# Shaping a nanobody against osmotically inducible protein C

The starting design was a 119-residue nanobody seated against a strand and a neighboring helix of bacterial osmotically inducible protein C. Every structure and binding outcome here came from computation rather than measurement.

Target sequence: MRITATVRQESTRRDVAVETDGRRTDLALPAVNGGELLASALATCFVNDLFREAPAHDVTVDAVRVTVEAQFGGRGEPARALSYSVHVESGDDPVRVAALVRATDAVAEVHNTLRPALPVTLTDVRIGSA

Starting nanobody: QVQLVESGGGLVQPGGSLRLSCAASGRGFRDYAINWVRQPPGKGLEWVSGIEGKQGFRTYADSVEGRFTIIRDNDKKMVYLQMTSLKTEDTAVYYCARTSPDNPELEYEGQGTQVTVSS

Predicted structure:
Amino acid sequence: MRITATVRQESTRRDVAVETDGRRTDLALPAVNGGELLASALATCFVNDLFREAPAHDVTVDAVRVTVEAQFGGRGEPARALSYSVHVESGDDPVRVAALVRATDAVAEVHNTLRPALPVTLTDVRIGSA
Amino acid sequence: QVQLVESGGGLVQPGGSLRLSCAASGRGFRDYAINWVRQPPGKGLEWVSGIEGKQGFRTYADSVEGRFTIIRDNDKKMVYLQMTSLKTEDTAVYYCARTSPDNPELEYEGQGTQVTVSS
């Protein structure tokens, strides 16, 4: 899978497009910064991967919320760490749901892309029934 | 094999606090997830909270989130459940139980510890 992202800025107009394996999508992104997009990418990756991994764990995910916290330093400084928490709603065994979450954290591609450079830590999981 | 023993239960008033302990013995403690489950009077087992071994993340049921905190001390082979803002519906026998990477089913061996929340 090959992804290309293009941002073109002309005065106050911003155009954002992504292309995945030749399929182009234009994104309507409000004026957010790169750090906010990075945190959003981590949350999105985890949500998608949780649904991808759920069948192998015999879990039906009724709902999921992922919250990512990023701490950036001052101008020009990178994030020092990324942490995230997850709330899953499922009628299945919460121990199996926790195992699914652990397995998903291990295979999350955006998380694993960043981990050579900085910590990306799952801190808390909340499990409820729908 | 890890053996687990619960303690720290008691009688408390609503709004009170209590800390349960789960003492582990045997090998491999760091590799096991440790969970608290409870059995309210006349009901089945209800999962409460867990703490993962190597990754260390914590899990909570919605009913206890924000009130209970699970804590793991690998050096002492202890897991604690710090309970605050206790309610009468928290009345139960509390058990700690383990799971392994290969088997997600809970295993518990202790007698449990009684928590009674009553005016």

Residues are numbered sequentially along each chain, not by an antibody scheme. Binder Arg58, Tyr60 and Asp62 formed backbone hydrogen bonds along the target's Thr123, Val125 and Ile127. Salt bridges joined binder Arg58 to target Asp124, binder Asp62 and Glu65 to target Arg126, and binder Glu52 to target Arg102 on the helix.

Each design was compared with the best so far, called the reference, which was initially this nanobody.

## 1. Phe57His

Histidine replaced binder Phe57, which lay against target Arg102, Leu122, Thr123 and Val125. With Phe57His on the binder, predicted binding was far down from the reference. The nanobody could not be placed with confidence. A polar ring probably suited the nonpolar leucine and valine poorly.

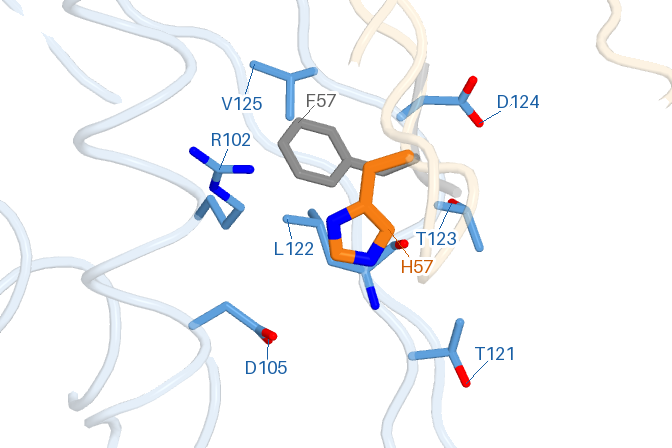
Phe57His laid onto the reference pose, with the old side chain gray, the new one orange, and target residues including Arg102, Leu122 and Val125 blue. In every panel, a dashed line is a polar contact in that particular model; some don't hold up in repeat predictions, and the text doesn't count them.

## 2. Pro104Leu

Binder Pro104, which only grazed target Val95, became leucine. The mutant showed enhanced binding in the prediction and became the reference. Leu104 rested against target Arg96, suggesting that the longer nonpolar side chain reached helix surface that proline had left uncovered.

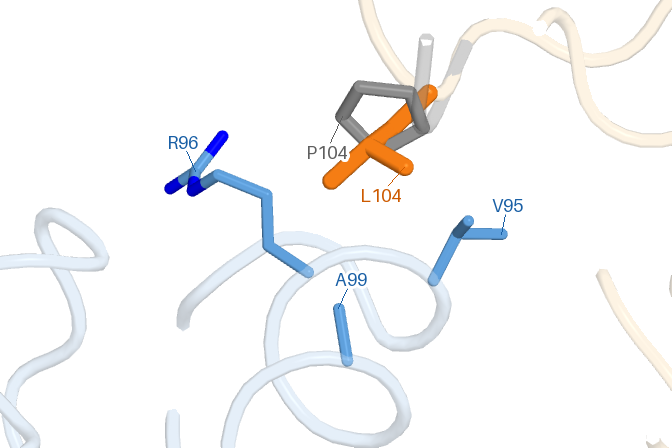
Pro104Leu beside target Val95, Arg96 and Ala99.

## 3. Ala33Ile, Phe57Trp and Ser100Thr

Of these binder residues, only Phe57 had steady contacts, around target Arg102 and Leu122. The computed effect on binding was strongly unfavorable, and no reliable pose emerged. Tryptophan may have been too bulky beside the paired backbones, although its effect was not isolated.

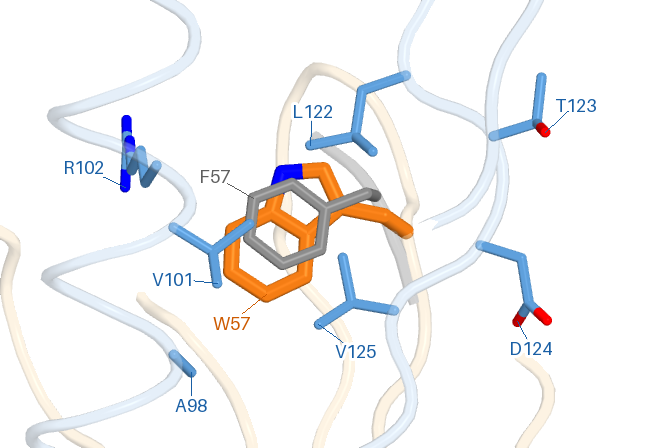
Phe57Trp with target Arg102, Leu122, Val125 and their neighbors.

## 4. Ala33Ile, Phe57Val and Pro101Asp

Binder Ala33 and Pro101 had no lasting target contact, while Phe57 spanned the target's helix and strand. Together, the replacements pushed predicted binding upward, and all three were carried forward.

Ile33 leaned on target Arg102, and Asp101 formed a salt bridge with that arginine as binder Glu52 lost its own. Val57 touched target Leu122. Elsewhere, binder Asp62 gained packing against target His87, and binder Leu104 against target Val95. Arginine offers both a hydrocarbon stem and a charged tip, so the isoleucine and aspartate plausibly complemented it, but this design alone could not divide the credit.

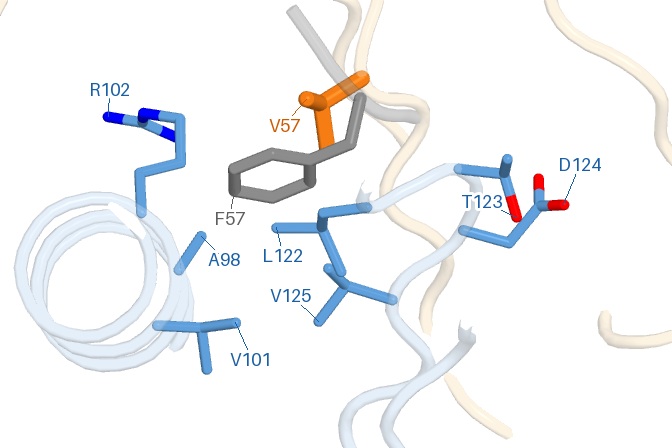
Phe57Val amid target residues including Arg102, Leu122 and Val125.

## 5. Gln55Lys

Lysine replaced binder Gln55, which lightly brushed target Asp105. Predicted affinity showed no real departure from the reference, so glutamine stayed. Lys55 made a salt bridge with Asp105, and binder Thr99 settled against target Val95. The new charge pair may have repaid little more than the cost of shedding water.

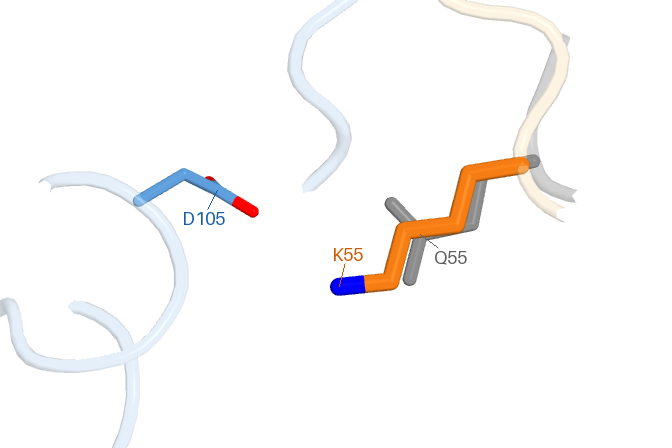
Gln55Lys next to target Asp105.

## 6. Asn103Asp

Binder Asn103 had no regular partner on the target. With aspartate there, modelled binding was flat, and the reference was kept. Asp103 found no partner either, so the added charge probably lay too far from the target to matter.

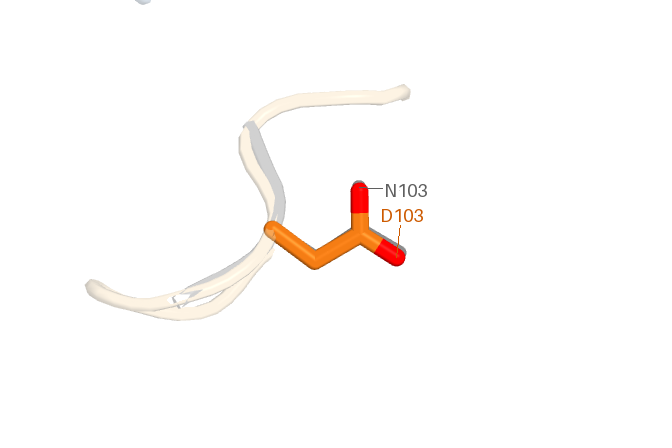
Asn103Asp, with no target residue near enough to draw.

## 7. Ile33Val, Glu52Arg and Leu106Ile

Binder Ile33 and Glu52 both lay against target Arg102, and binder Leu106 against target Val95. The mutant's predicted binding was greatly diminished, and its placement was uncertain. Repulsion between the new Arg52 and target Arg102 was a plausible cause, though either nonpolar replacement could have contributed.

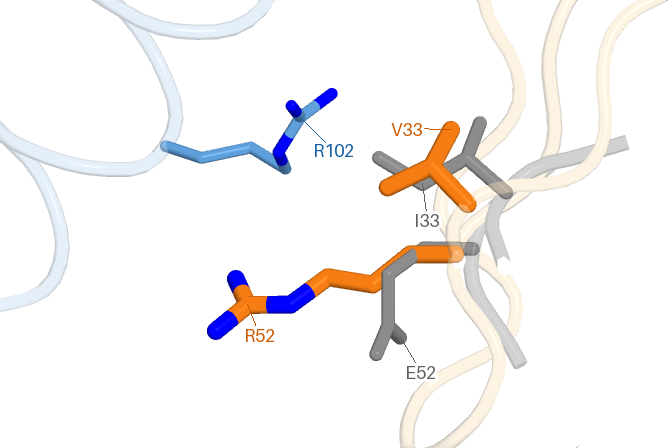
Glu52Arg and Ile33Val around target Arg102.

## 8. Ile33Leu, Arg58Leu and Leu106Glu

Binder Arg58 made backbone hydrogen bonds with target Thr123 and Val125 and a salt bridge with Asp124. Binder Ile33 and Leu106 touched target Arg102 and Val95, respectively. The expected effect on binding was highly unfavorable, with no dependable pose. Removing the salt bridge and putting a charge beside nonpolar Val95 could both have been costly.

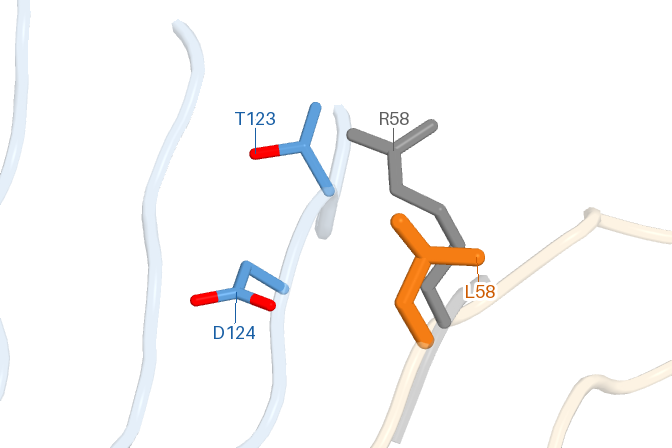
Arg58Leu beside target Thr123 and Asp124.

## 9. Arg58Phe

Binder Arg58, the partner of target Asp124, was replaced on its own. Phenylalanine drove predicted binding sharply downward, leaving no trustworthy arrangement of the complex. Because phenylalanine can make the same backbone hydrogen bonds, the loss pointed to the side chain, most likely its missing positive charge.

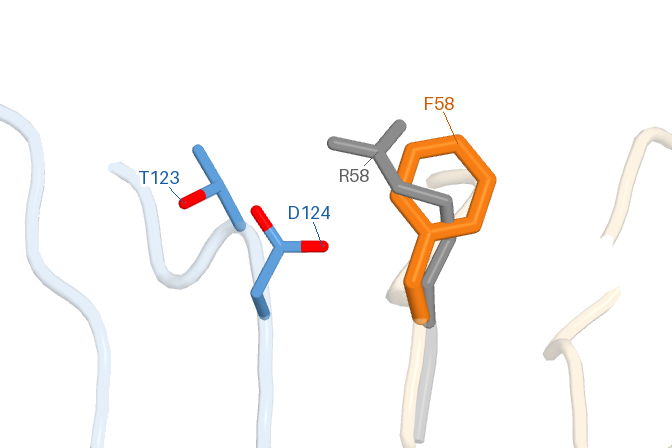
Arg58Phe laid onto the reference pose near target Thr123 and Asp124.

## 10. Arg58His, Leu104Phe and Leu106Phe

Binder Arg58 paired with target Asp124, while binder Leu104 covered target Val95, Arg96 and Ala99, and binder Leu106 also met Val95. Computed affinity declined steeply from the reference, and the pose was unresolved. Histidine, being mostly neutral, probably could not sustain the salt bridge, and the phenylalanines may also have crowded the helix.

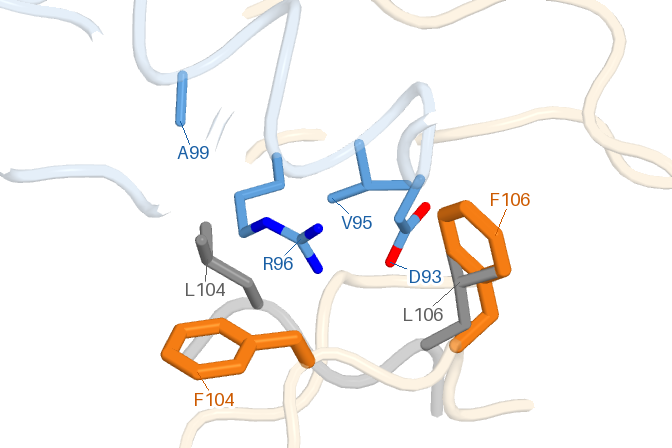
Leu104Phe and Leu106Phe laid onto the reference pose by target Asp93, Val95, Arg96 and Ala99.

## 11. Val57Phe, Asp101Pro and Glu107Lys

Binder Val57 touched target Leu122, binder Asp101 paired with target Arg102, and binder Glu107 had no steady contact. With these replacements, predicted binding fell far below the reference.

Phe57 reached target Val101, Arg102, Leu122 and Val125, but neither Pro101 nor Lys107 engaged the target. Binder Arg58 lost its backbone bond to target Thr123, and binder Thr59 left target Ile127. Disturbed backbone pairing and the missing salt bridge probably both counted.

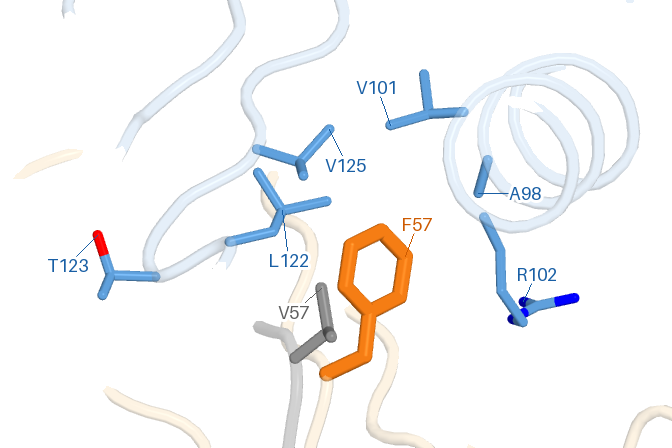
Val57Phe facing target Val101, Arg102, Leu122 and Val125.

## 12. Ile33Leu, Thr59Val and Leu106Val

Binder Thr59 sat against target Ala98, Val125 and Ile127, while binder Ile33 and Leu106 met target Arg102 and Val95. This mutant's modelled binding was much diminished.

Val59 kept the threonine's contacts, but Leu33 and Val106 only skimmed their partners. Binder Asp101 lost its salt bridge, and binder Leu104 its contact with Val95. The losses clustered on the helix, suggesting a looser fit there.

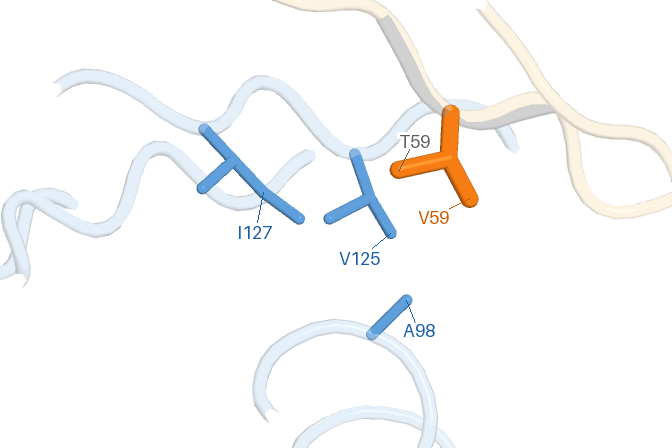
Thr59Val among target Ala98, Val125 and Ile127.

## 13. Val57Phe

Binder Val57, resting on target Leu122, alone reverted to phenylalanine. The predicted effect on binding was unfavorable. The ring touched target Val101, Arg102, Leu122 and Val125, yet binder Arg58 again lost its bond to target Thr123, and binder Thr59 its contact with target Ile127.

The ring apparently gained contacts at the expense of close backbone pairing. The larger drop in design 11 implied a further cost from Asp101Pro, Glu107Lys or both.

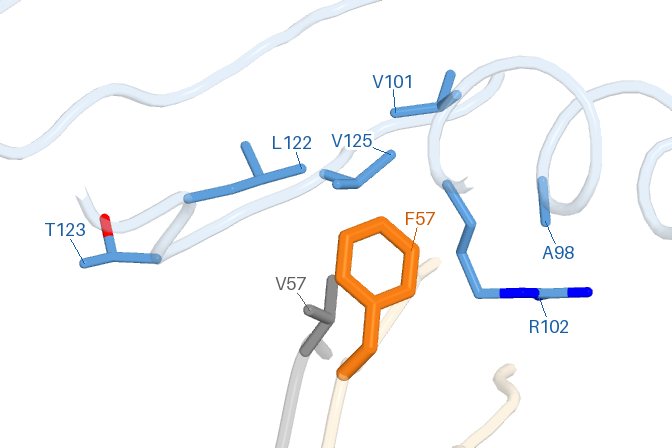
Val57Phe with target Arg102, Leu122, Thr123 and nearby residues.

## 14. Arg58Thr

Threonine replaced binder Arg58, which held target Thr123 and Val125 by the backbone and Asp124 by charge. The replacement sent expected binding steeply downward, and no convincing pose remained. Threonine is polar and fits strands well, so this strengthened the inference that arginine's charge and reach mattered.

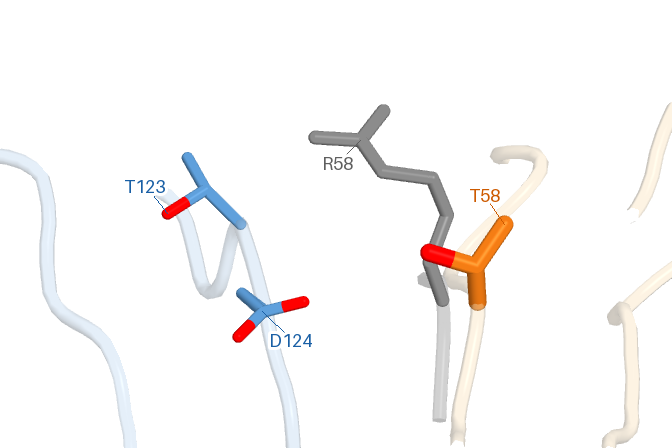
Arg58Thr alongside target Thr123 and Asp124.

## 15. Ile33Val, Leu104Lys and Leu106Ile

All three binder residues touched the target helix: Ile33 at Arg102, Leu104 at Val95, Arg96 and Ala99, and Leu106 at Val95. Predicted affinity declined from the reference.

Ile106 retained its contact, but Val33 scarcely reached Arg102, and Lys104 only brushed target Asp58, Asp93, Val95 and Arg96. Binder Asn103 gained contact with target Ala99, while binder Asp101 lost its salt bridge. Thinner nonpolar cover of the helix was a likely contributor.

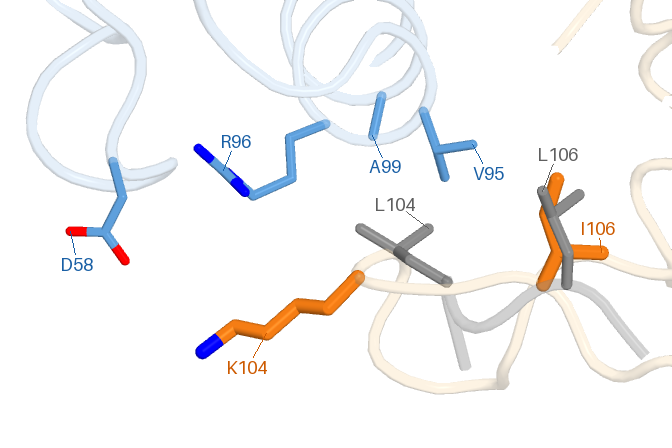
Leu104Lys and Leu106Ile near target Asp58, Val95, Arg96 and Ala99.

## 16. Val57Trp, Ser100Thr and Asp101Glu

Binder Val57 met target Leu122, binder Ser100 had no steady partner, and binder Asp101 bridged to target Arg102. With the three replacements, computed binding was far down.

Trp57 lay against target Arg102, Asp105 and Leu122, while Thr100 and Glu101 made no lasting contact. Binder Ile33 left Arg102, and binder Arg58 lost its bond to target Thr123. A large ring again seemed to disturb the backbone pairing, and keeping a negative charge at binder position 101 did not preserve the salt bridge in this combination.

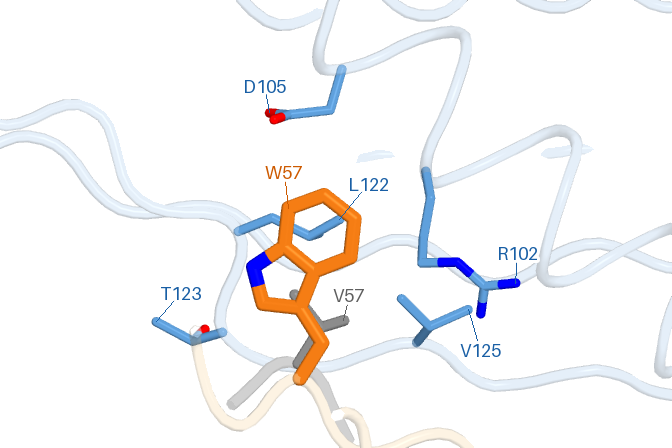
Val57Trp with target residues including Arg102, Asp105 and Leu122.

## 17. Thr99Leu

Binder Thr99, in faint contact with target Val95, became leucine. The mutant's predicted binding was diminished. Leu99 pressed against Val95, but binder Leu104 lost that contact, binder Asp101 lost its salt bridge, and binder Thr59 left target Ile127. The added bulk may have displaced neighbors that already fitted well.

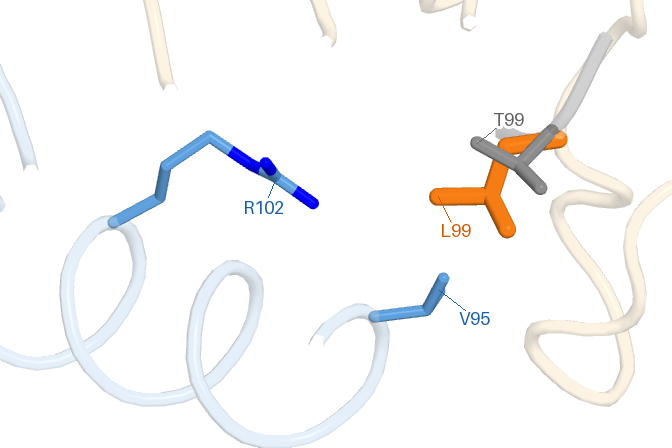
Thr99Leu with target Val95 and Arg102.

## What the target wants from a binder

Design 4 was the best overall, carrying Ala33Ile, Phe57Val, Pro101Asp and Pro104Leu. Its predicted binding was far better than the starting design's, although the interface was modelled with only moderate confidence.

Final nanobody: QVQLVESGGGLVQPGGSLRLSCAASGRGFRDYIINWVRQPPGKGLEWVSGIEGKQGVRTYADSVEGRFTIIRDNDKKMVYLQMTSLKTEDTAVYYCARTSDDNLELEYEGQGTQVTVSS

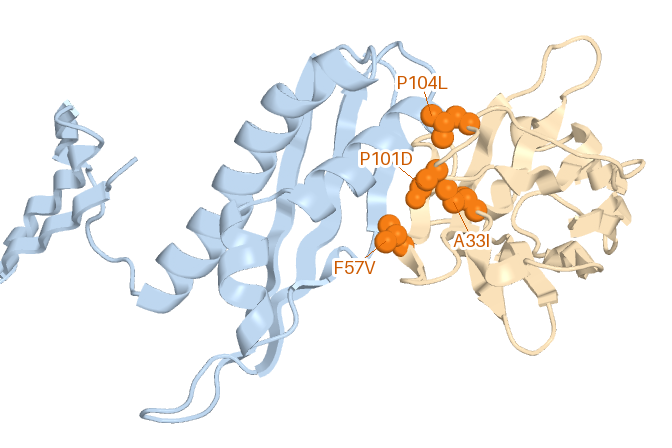
The whole final complex, with the target pale blue, the binder pale orange, and side chains that differ from the start as orange spheres.

Along the target strand, the predictions favored backbone pairing through binder positions 58, 60 and 62, with Arg58 facing target Asp124. Beside it, binder position 57 did best with small, nonpolar valine. Binder Trp47, against target Pro94, Val95 and Ile127, and binder Glu65, paired with target Arg126, also belonged to the interface but were never varied.

On the helix, the favored combination placed binder Ile33, Glu52 and Asp101 around target Arg102, with leucines at binder positions 104 and 106 covering the patch around target Val95.

The predictions argued against replacing binder Arg58, putting a ring at position 57, enlarging position 99 to leucine, or combining changes that loosened the hold on target Arg102. Added charges at binder positions 55 and 103 brought no predicted gain.